The target was a bacterial winged helix-turn-helix transcriptional regulator.

Target sequence: MPKTRHWKGRDDNSLLLAEKKAGILKALAHPIRITVFEVLANGEKTVGELVDLLGEKNANTSRHLAVMRAAGLVETSKEGLNVHYSIKLPCLIPLLSFLDDGVCKIADEQSKMAELLSAKGAK

Starting nanobody, numbered sequentially along the chain: QVQLQESGGGLVQAGGSLRLSCAASGRTSSIRAMGWFRQAPGKEREFVATVSMSLGYTVYADFVKGRFTLSRDNAKNMVYLQMNSLKPEDTAVYYCGAARRMLLLSPRENYDYWGQGTQVTVSS

Modelled complex:
């Protein structure tokens, strides 16, 4: 009996879609996982290659990869002794690009605010 | 805005080497990737090599086959393309490109800023 979210004018299909979107976003919601996705968007990598690029411990990198794999963001293939990771949802690439724009816009607004406060402080 | 300036082009005999440089100036903190594209007469600009400015990983076009090496100097906002074992088909104008977004590194349409280009001519 799901009773935790009641939105005015929403039906069950709208709530289910929002929950599925939130699940995908939660799987990306970590600096390491966003970075892994960015790297893998540009080519397959082994765990070792990701460890080297990220400067993280193997166990921590593997745990984040498991989260992403379970959410369907990445997939694996085995070549000899190595497991290669690749992205499974390339449709998320434009989403992350738009987040870059958002980060830049926020940074620009903070710079303008700092300049304004500096000018007022001089009074 | 970002300005890109290429250097290091020239005339070289087949089998020779050249080192291209690209310096970025202006609002360089916004740059996520920098790299090289080339354009031969009558052809479209094609991907050669690009590097992530934050992580340093590189992507190369298949035709490079280990002959070119892309490197970077983040302190100077520069990238370098060491081109070895040059062939006449490498003759082109080489353009430095820079991107502000996390994108696939190889499609040329993902690059926001371009240099003026530097001519590389490989004689047989």
């Amino acid at each position: 009996m799901p009773k935790t979210r009641h939105w005015k004018g929403r039906d069950d299909n709208s709530l289910l879609l929002a929950e599925k979107k939130a699940g995908i976003l939660k799987a990306l919601a970590h600096p390491i996982r966003i970075t892994v996705f960015e790297v893998l968007a540009n080519g397959e990598k082994t765990v070792g290659e990701l460890v080297d690029l990220l400067g993280e411990k193997n166990a921590n990198t593997s745990r984040h990869l498991a989260v992403m794999r379970a959410a369907g963001l990445v997939e694996t293939s085995k070549e000899g002794l190595n497991v290669h990771y690749s992205i499974k949802l390339p449709c998320l690439i434009p989403l992350l690009s738009f987040l870059d724009d958002g980060v830049c816009k926020i940074a620009d607004e903070q710079s303008k605010m700092a300049e304004l406060l500096s000018a007022k402080g001089a009074k | 805005q970002v300005q890109l300036q290429e250097s290091g082009g020239g005339l070289v005999q087949a089998g020779g080497s050249l080192r291209l440089s690209c310096a970025a100036s202006g609002r360089t903190s916004s740059i996520r990737a920098m790299g090289w594209f080339r354009q031969a007469p009558g052809k479209e600009r094609e991907f050669v090599a690009t590097v992530s400015m934050s992580l340093g990983y590189t992507v190369y076009a298949d035709f490079v086959k280990g002959r070119f090496t892309l490197s970077r100097d983040n302190a100077k906002n520069m990238v370098y393309l060491q081109m070895n074992s040059l062939k006449p088909e490498d003759t082109a104008v080489y353009y430095c490109g820079a991107a502000r977004r996390m994108l696939l590194l190889s499609p040329r349409e993902n690059y926001d800023y371009w240099g003026q280009g530097t001519q590389v001519t490989v004689s047989s």

All structures and binding outcomes here were computed, and none was measured.

## Trial 1

With Leu103→Gly and Arg108→Leu, both in the nanobody's CDR3, predicted binding got better, and the pair was kept. Leu103 had rested against target Ser97, whereas glycine made a backbone hydrogen bond to target Asn42. Dropping the side chain may have let the loop settle differently, though the paired edits shared the credit. Nanobody position 108 had no lasting contact either way, and Arg32 lost its salt bridge to target Glu38.

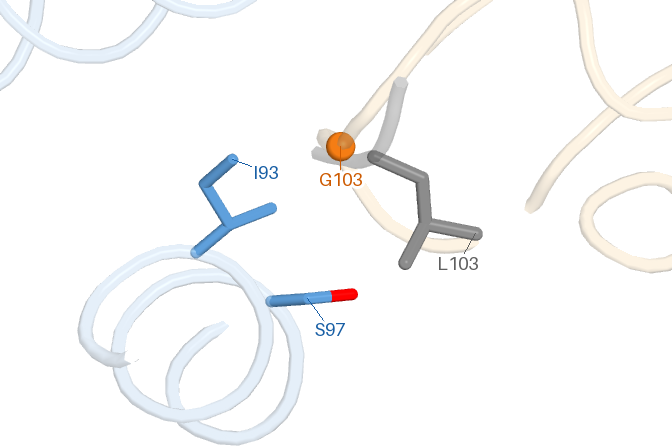
Leu103→Gly near target Ile93 and Ser97, with the old side chain gray, the new one orange and target residues blue. Each close-up shows one of several predicted models, with close polar atoms joined by dashes; only those that persist from model to model count as bonds in the text.

## Trial 2

Modelled binding under Arg101→His and Leu105→Met, both in CDR3, was severely impaired. Arg101 had lain against target Ser97, Phe98, Asp100 and Asp101, forming a salt bridge with the last, while Leu105 had engaged Asn42. The variant could not be placed reliably, so neither edit could be singled out.

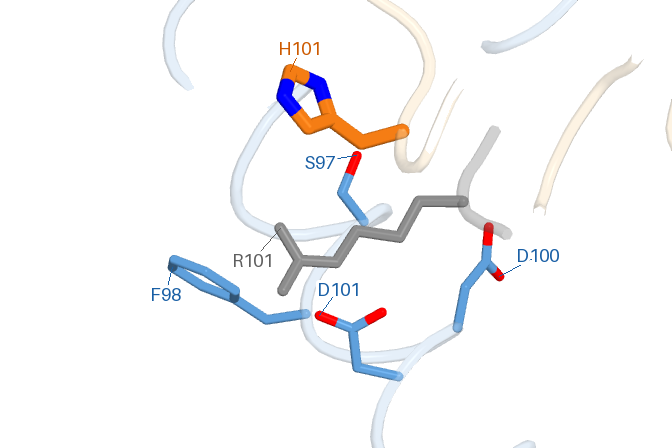
Arg101→His beside target Ser97, Phe98, Asp100 and Asp101.

## Trial 3

The Pro107→Glu variant's predicted affinity was higher than the incumbent's, and it took over. Neither residue at this CDR3 position held a steady contact. Arg32 regained target Glu38, while Leu55 left Thr35, Arg101 packed less on Asp101, and Met102 lost a backbone hydrogen bond to Ser97. Removing proline may have relaxed the loop, but these contacts did not explain the gain.

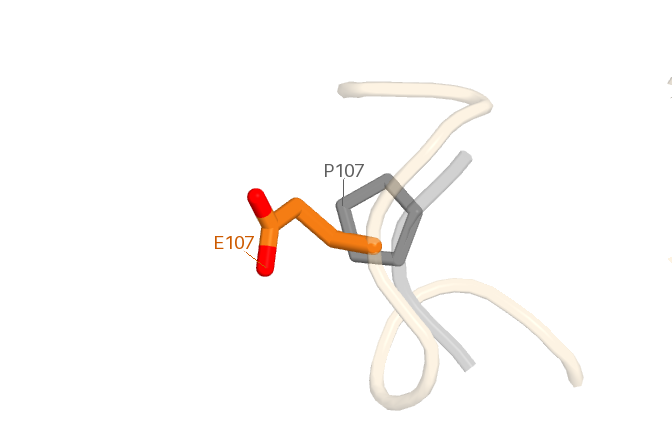
Pro107→Glu, with no target residue close enough to draw.

## Trial 4

Arg101→Leu with Gly103→Thr seemed to diminish predicted affinity sharply, and no dependable pose emerged. Leucine could not reproduce arginine's salt bridge to target Asp101, and threonine added a branch where glycine had bonded to Asn42. Either could have been responsible.

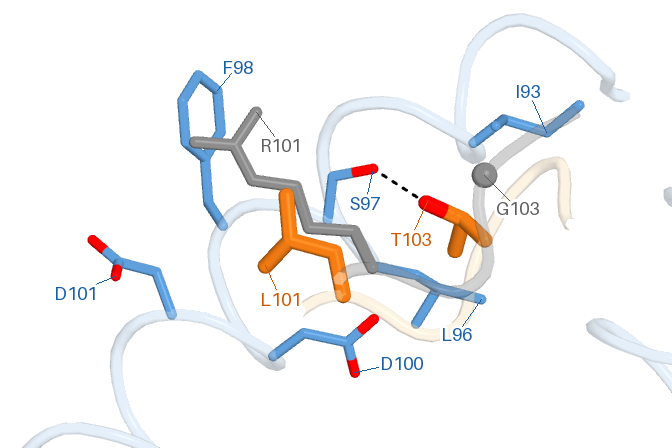
Arg101→Leu and Gly103→Thr among target Ile93, Leu96, Ser97, Phe98, Asp100 and Asp101.

## Trial 5

When it came to Arg32→Ser in CDR1 and Leu105→Val in CDR3, computed binding got much worse. Valine preserved the packing and backbone hydrogen bond to target Asn42. Serine, short and neutral, lost arginine's salt bridges to target Glu38 and Asp100, making it the likelier cause.

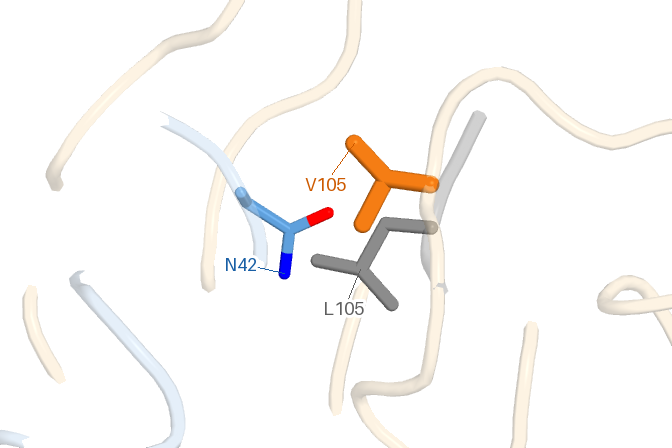
Leu105→Val beside target Asn42.

## Trial 6

Predicted binding under Arg32→Lys and Arg101→Tyr was heavily impaired, with no trustworthy pose. Both arginines had faced the target's acidic patch of Glu38, Asp100 and Asp101. Lysine kept the charge with less reach and tyrosine dropped it, but their effects could not be separated.

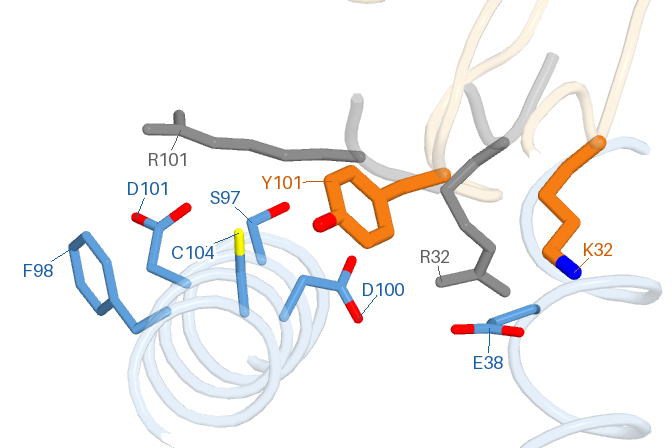
Arg32→Lys and Arg101→Tyr near target Glu38, Ser97, Phe98, Asp100 and Asp101.

## Trial 7

The Arg101→Lys, Ser106→Ala variant's modelled affinity was lower than the incumbent's. Lysine retained the salt bridge to target Asp101, but lay against Asp100 and Asp101 instead of Ser97 and Phe98. CDR3 position 106 only grazed target Asn42 either way. This suggested that shape mattered at nanobody position 101, beyond charge alone.

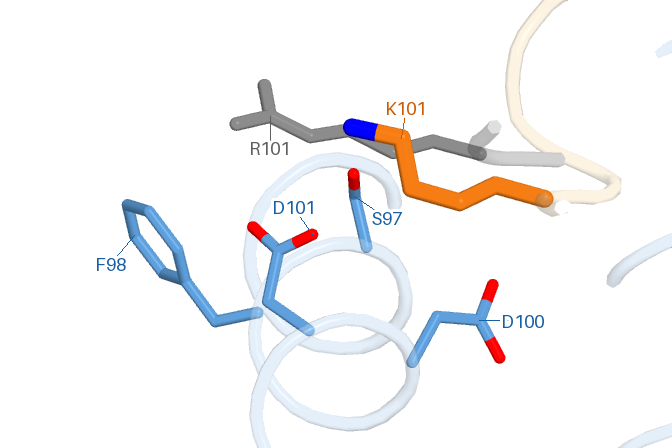
Arg101→Lys beside target Ser97, Phe98, Asp100 and Asp101.

## Trial 8

Gly103→Gln seemed to cut predicted affinity drastically. Glycine had hydrogen-bonded to target Asn42 through its backbone, while the glutamine variant found no convincing placement. The loop probably needed glycine's small size or backbone freedom to sit this way.

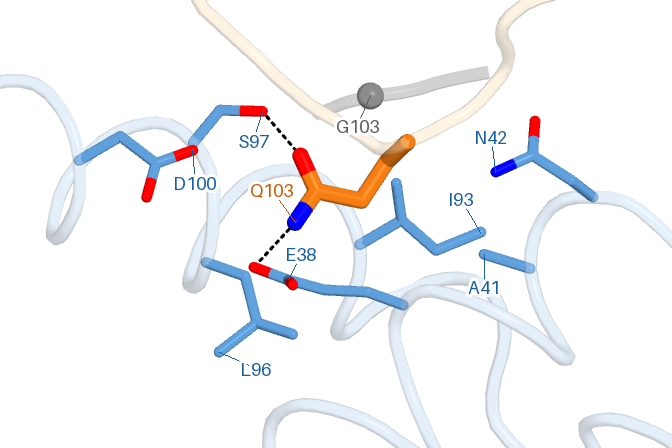
Gly103→Gln amid target Glu38, Ala41, Asn42, Ile93, Leu96, Ser97 and Asp100.

## Trial 9

With Arg32→His and Arg101→Gln, computed binding got far worse. His32 made no lasting contact, and Gln101 only leaned on target Asp100. The arginines' salt bridges to target Glu38, Asp100 and Asp101 were gone, as was packing on Ser97 and Phe98, plausibly leaving the acidic patch poorly matched.

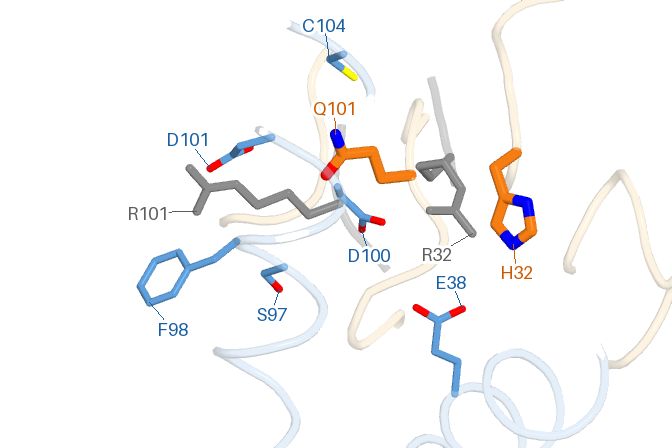
Arg32→His and Arg101→Gln near target Glu38, Ser97, Phe98, Asp100 and Asp101.

## Trial 10

Modelled binding under Arg100→Pro, in CDR3, was impaired. The incumbent's Arg100 formed a salt bridge with target Asp101, whereas proline merely brushed target Asp100. Tyr57 also slipped off target Val39 and Arg101 off Phe98, although Met102 gained a backbone hydrogen bond to Ser97. Lost charge and a stiffer backbone could both have contributed.

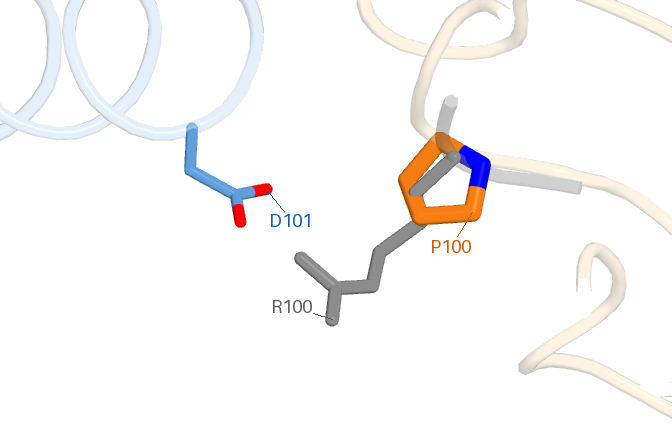
Arg100→Pro beside target Asp101.

## Trial 11

The Arg100→Glu, Arg101→Leu variant's expected affinity was far lower than the incumbent's, and its pose was unresolved. Both arginines had paired with target Asp101. Replacing them with an acid and a hydrocarbon probably turned attraction into repulsion.

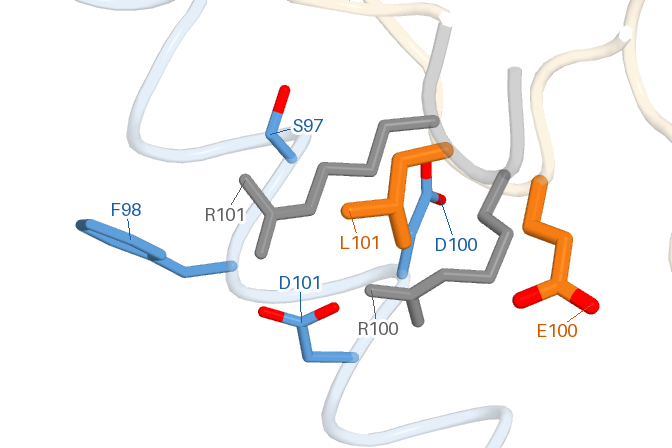
Arg100→Glu and Arg101→Leu near target Ser97, Phe98, Asp100 and Asp101.

## Trial 12

Gly103→Thr on its own seemed to diminish predicted affinity greatly. Threonine packed against target Glu38 and Leu96 and hydrogen-bonded to Ser97, but glycine's bond to Asn42 vanished. Met102's backbone bonded to Asn42 instead, Arg100 reached target Cys104 and Asp108, and Arg101 left Phe98. The loop had apparently shifted, and the new contacts did not compensate. This edit could by itself have accounted for trial 4.

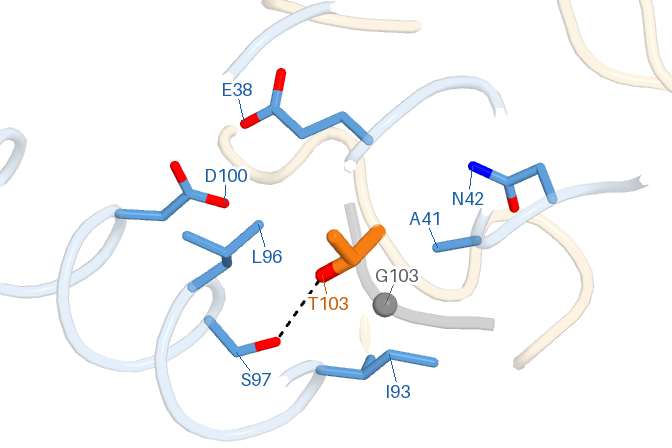
Gly103→Thr amid target Glu38, Ala41, Asn42, Ile93, Leu96, Ser97 and Asp100.

## Trial 13

When it came to Gly103→Met and Leu105→Glu, computed binding got much worse, and no credible pose was found. Both original residues had bonded to target Asn42 through their backbones. Methionine added bulk and glutamate brought negative charge toward an acidic surface, so either might have interfered.

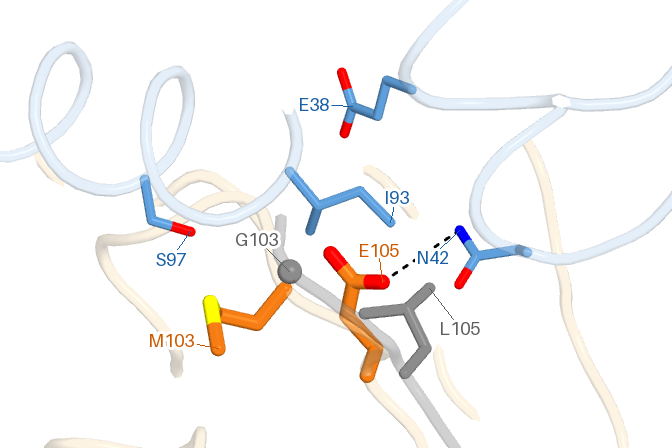
Gly103→Met and Leu105→Glu near target Glu38, Asn42, Ile93 and Ser97.

## Trial 14

Predicted binding under Arg27→Asn in CDR1 and Val59→Lys in CDR2 was impaired. Asparagine gave up arginine's salt bridge to target Asp108. Lysine hydrogen-bonded to the backbone of target Asn42, which valine had only skimmed. Leu55 regained target Thr35, while Tyr57 lost Val39. The lost salt bridge may have outweighed the gains, though neither edit was tried alone.

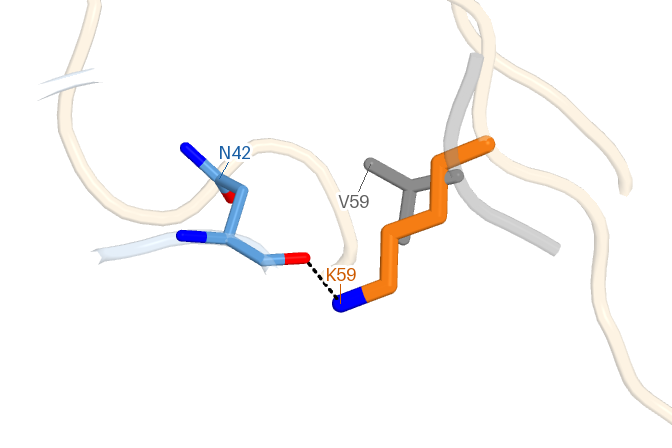
Val59→Lys beside target Asn42.

## Trial 15

The Met102→Leu, Gly103→Leu variant's modelled affinity was far below the incumbent's. Leu102, in CDR3, stayed against target Glu38, but its backbone bond moved from Asp100 to Asn42. Leu103 lost glycine's bond and nestled against target Glu38, Ile93, Leu96 and Ser97. Leu55 picked up target Thr35, and Tyr57 and Leu104 made new hydrogen bonds to Asn42, but Arg32 lost Asp100 and Arg101 lost Phe98. As with threonine, a side chain at 103 appeared to displace the loop.

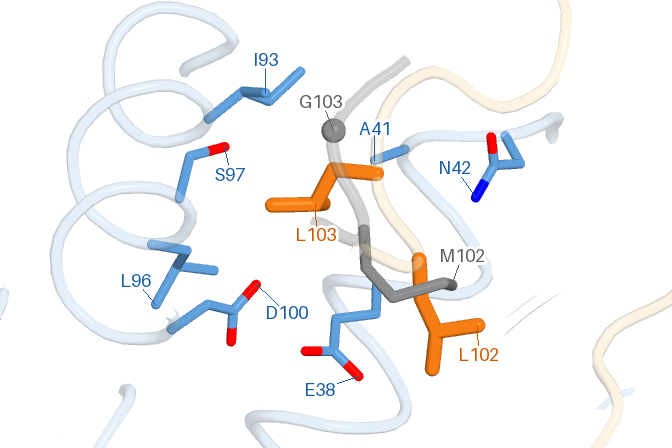
Met102→Leu and Gly103→Leu amid target Glu38, Ala41, Asn42, Ile93, Leu96, Ser97 and Asp100.

## Trial 16

Arg32→Lys alone seemed to diminish predicted affinity. Arginine had bridged target Glu38 and Asp100, whereas lysine scarcely reached Asp100. Since the charge was unchanged, arginine's longer reach and broad guanidinium group were probably what let it span the acids.

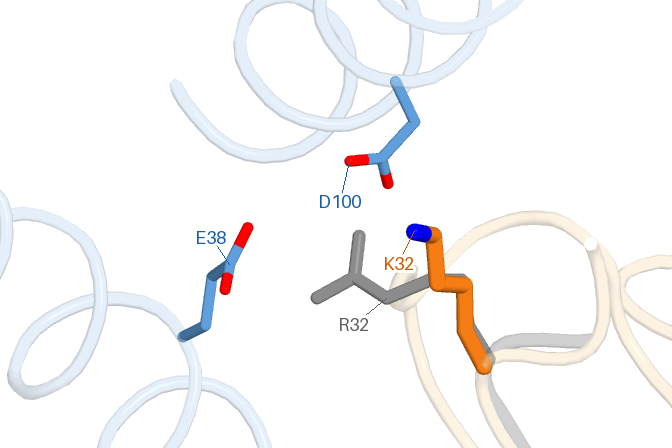
Arg32→Lys beside target Glu38 and Asp100.

## Trial 17

With Tyr57→Met in CDR2 and Arg101→His, predicted binding got better, and both edits were kept. Methionine held tyrosine's hydrophobic contacts with target Val39 and Leu53, giving up Lys45 and the hydrogen bond to Asn42's backbone. Histidine stayed against target Ser97, left Phe98, and replaced the salt bridge with hydrogen bonds to Asp100 and Asp101. Leu55 regained target Thr35, while Met102 lost its backbone bond to Asp100.

Neither edit could claim the gain alone. Histidine had also appeared in trial 2, so that loss may have come from Leu105→Met or from the different surrounding residues.

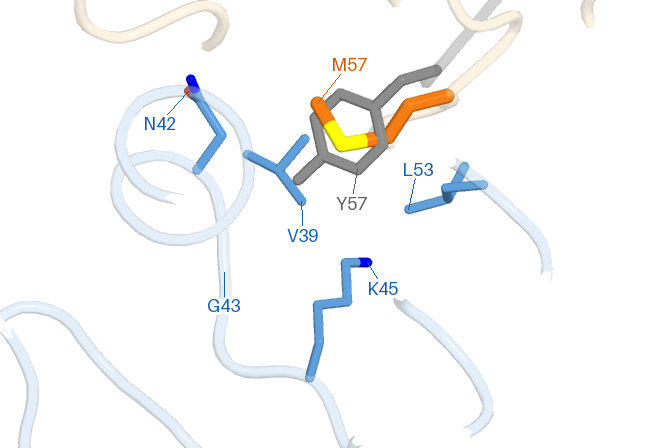
Tyr57→Met near target Val39, Asn42, Gly43, Lys45 and Leu53.

## What the predictions favored

The best design came from trial 17 and carried Tyr57→Met, Arg101→His, Leu103→Gly, Pro107→Glu and Arg108→Leu. Its predicted binding was far better than the starting nanobody's, with moderate confidence in the modelled interface.

Final sequence: QVQLQESGGGLVQAGGSLRLSCAASGRTSSIRAMGWFRQAPGKEREFVATVSMSLGMTVYADFVKGRFTLSRDNAKNMVYLQMNSLKPEDTAVYYCGAARHMGLLSELENYDYWGQGTQVTVSS

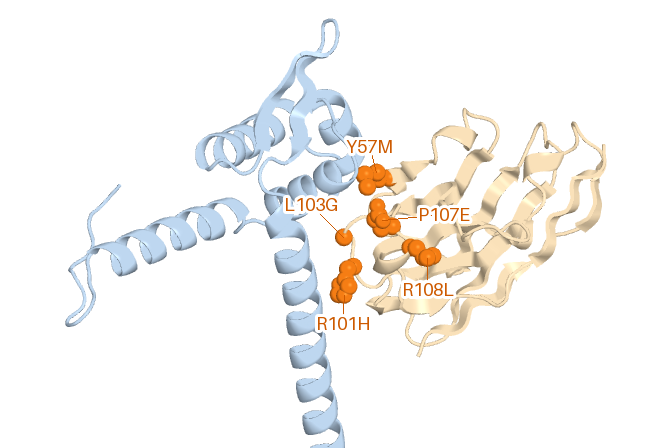
The final complex, with the target pale blue, the nanobody pale orange and side chains that differ from the start as orange spheres.

Against the target's helical acidic patch, the predictions favored nanobody Arg32 spanning Glu38 and Asp100, and Arg100 pairing with Asp101. Nanobody position 101 did best with arginine or, alongside Met57, histidine, each able to rest on target Ser97 while bonding to a nearby aspartate.

They also favored glycine at nanobody position 103, whose backbone joined that of Leu105 in bonding to target Asn42. Hydrophobic side chains supplied the rest, with Leu55 on target Thr35, Met57 on Val39 and Leu53, Met102 on Glu38, and Leu104 on Ile93.

The changes to avoid, by these predictions, were adding a side chain at nanobody position 103, even one that made new contacts, and replacing Arg32 or Arg100. At position 32, even charge-preserving lysine fell short.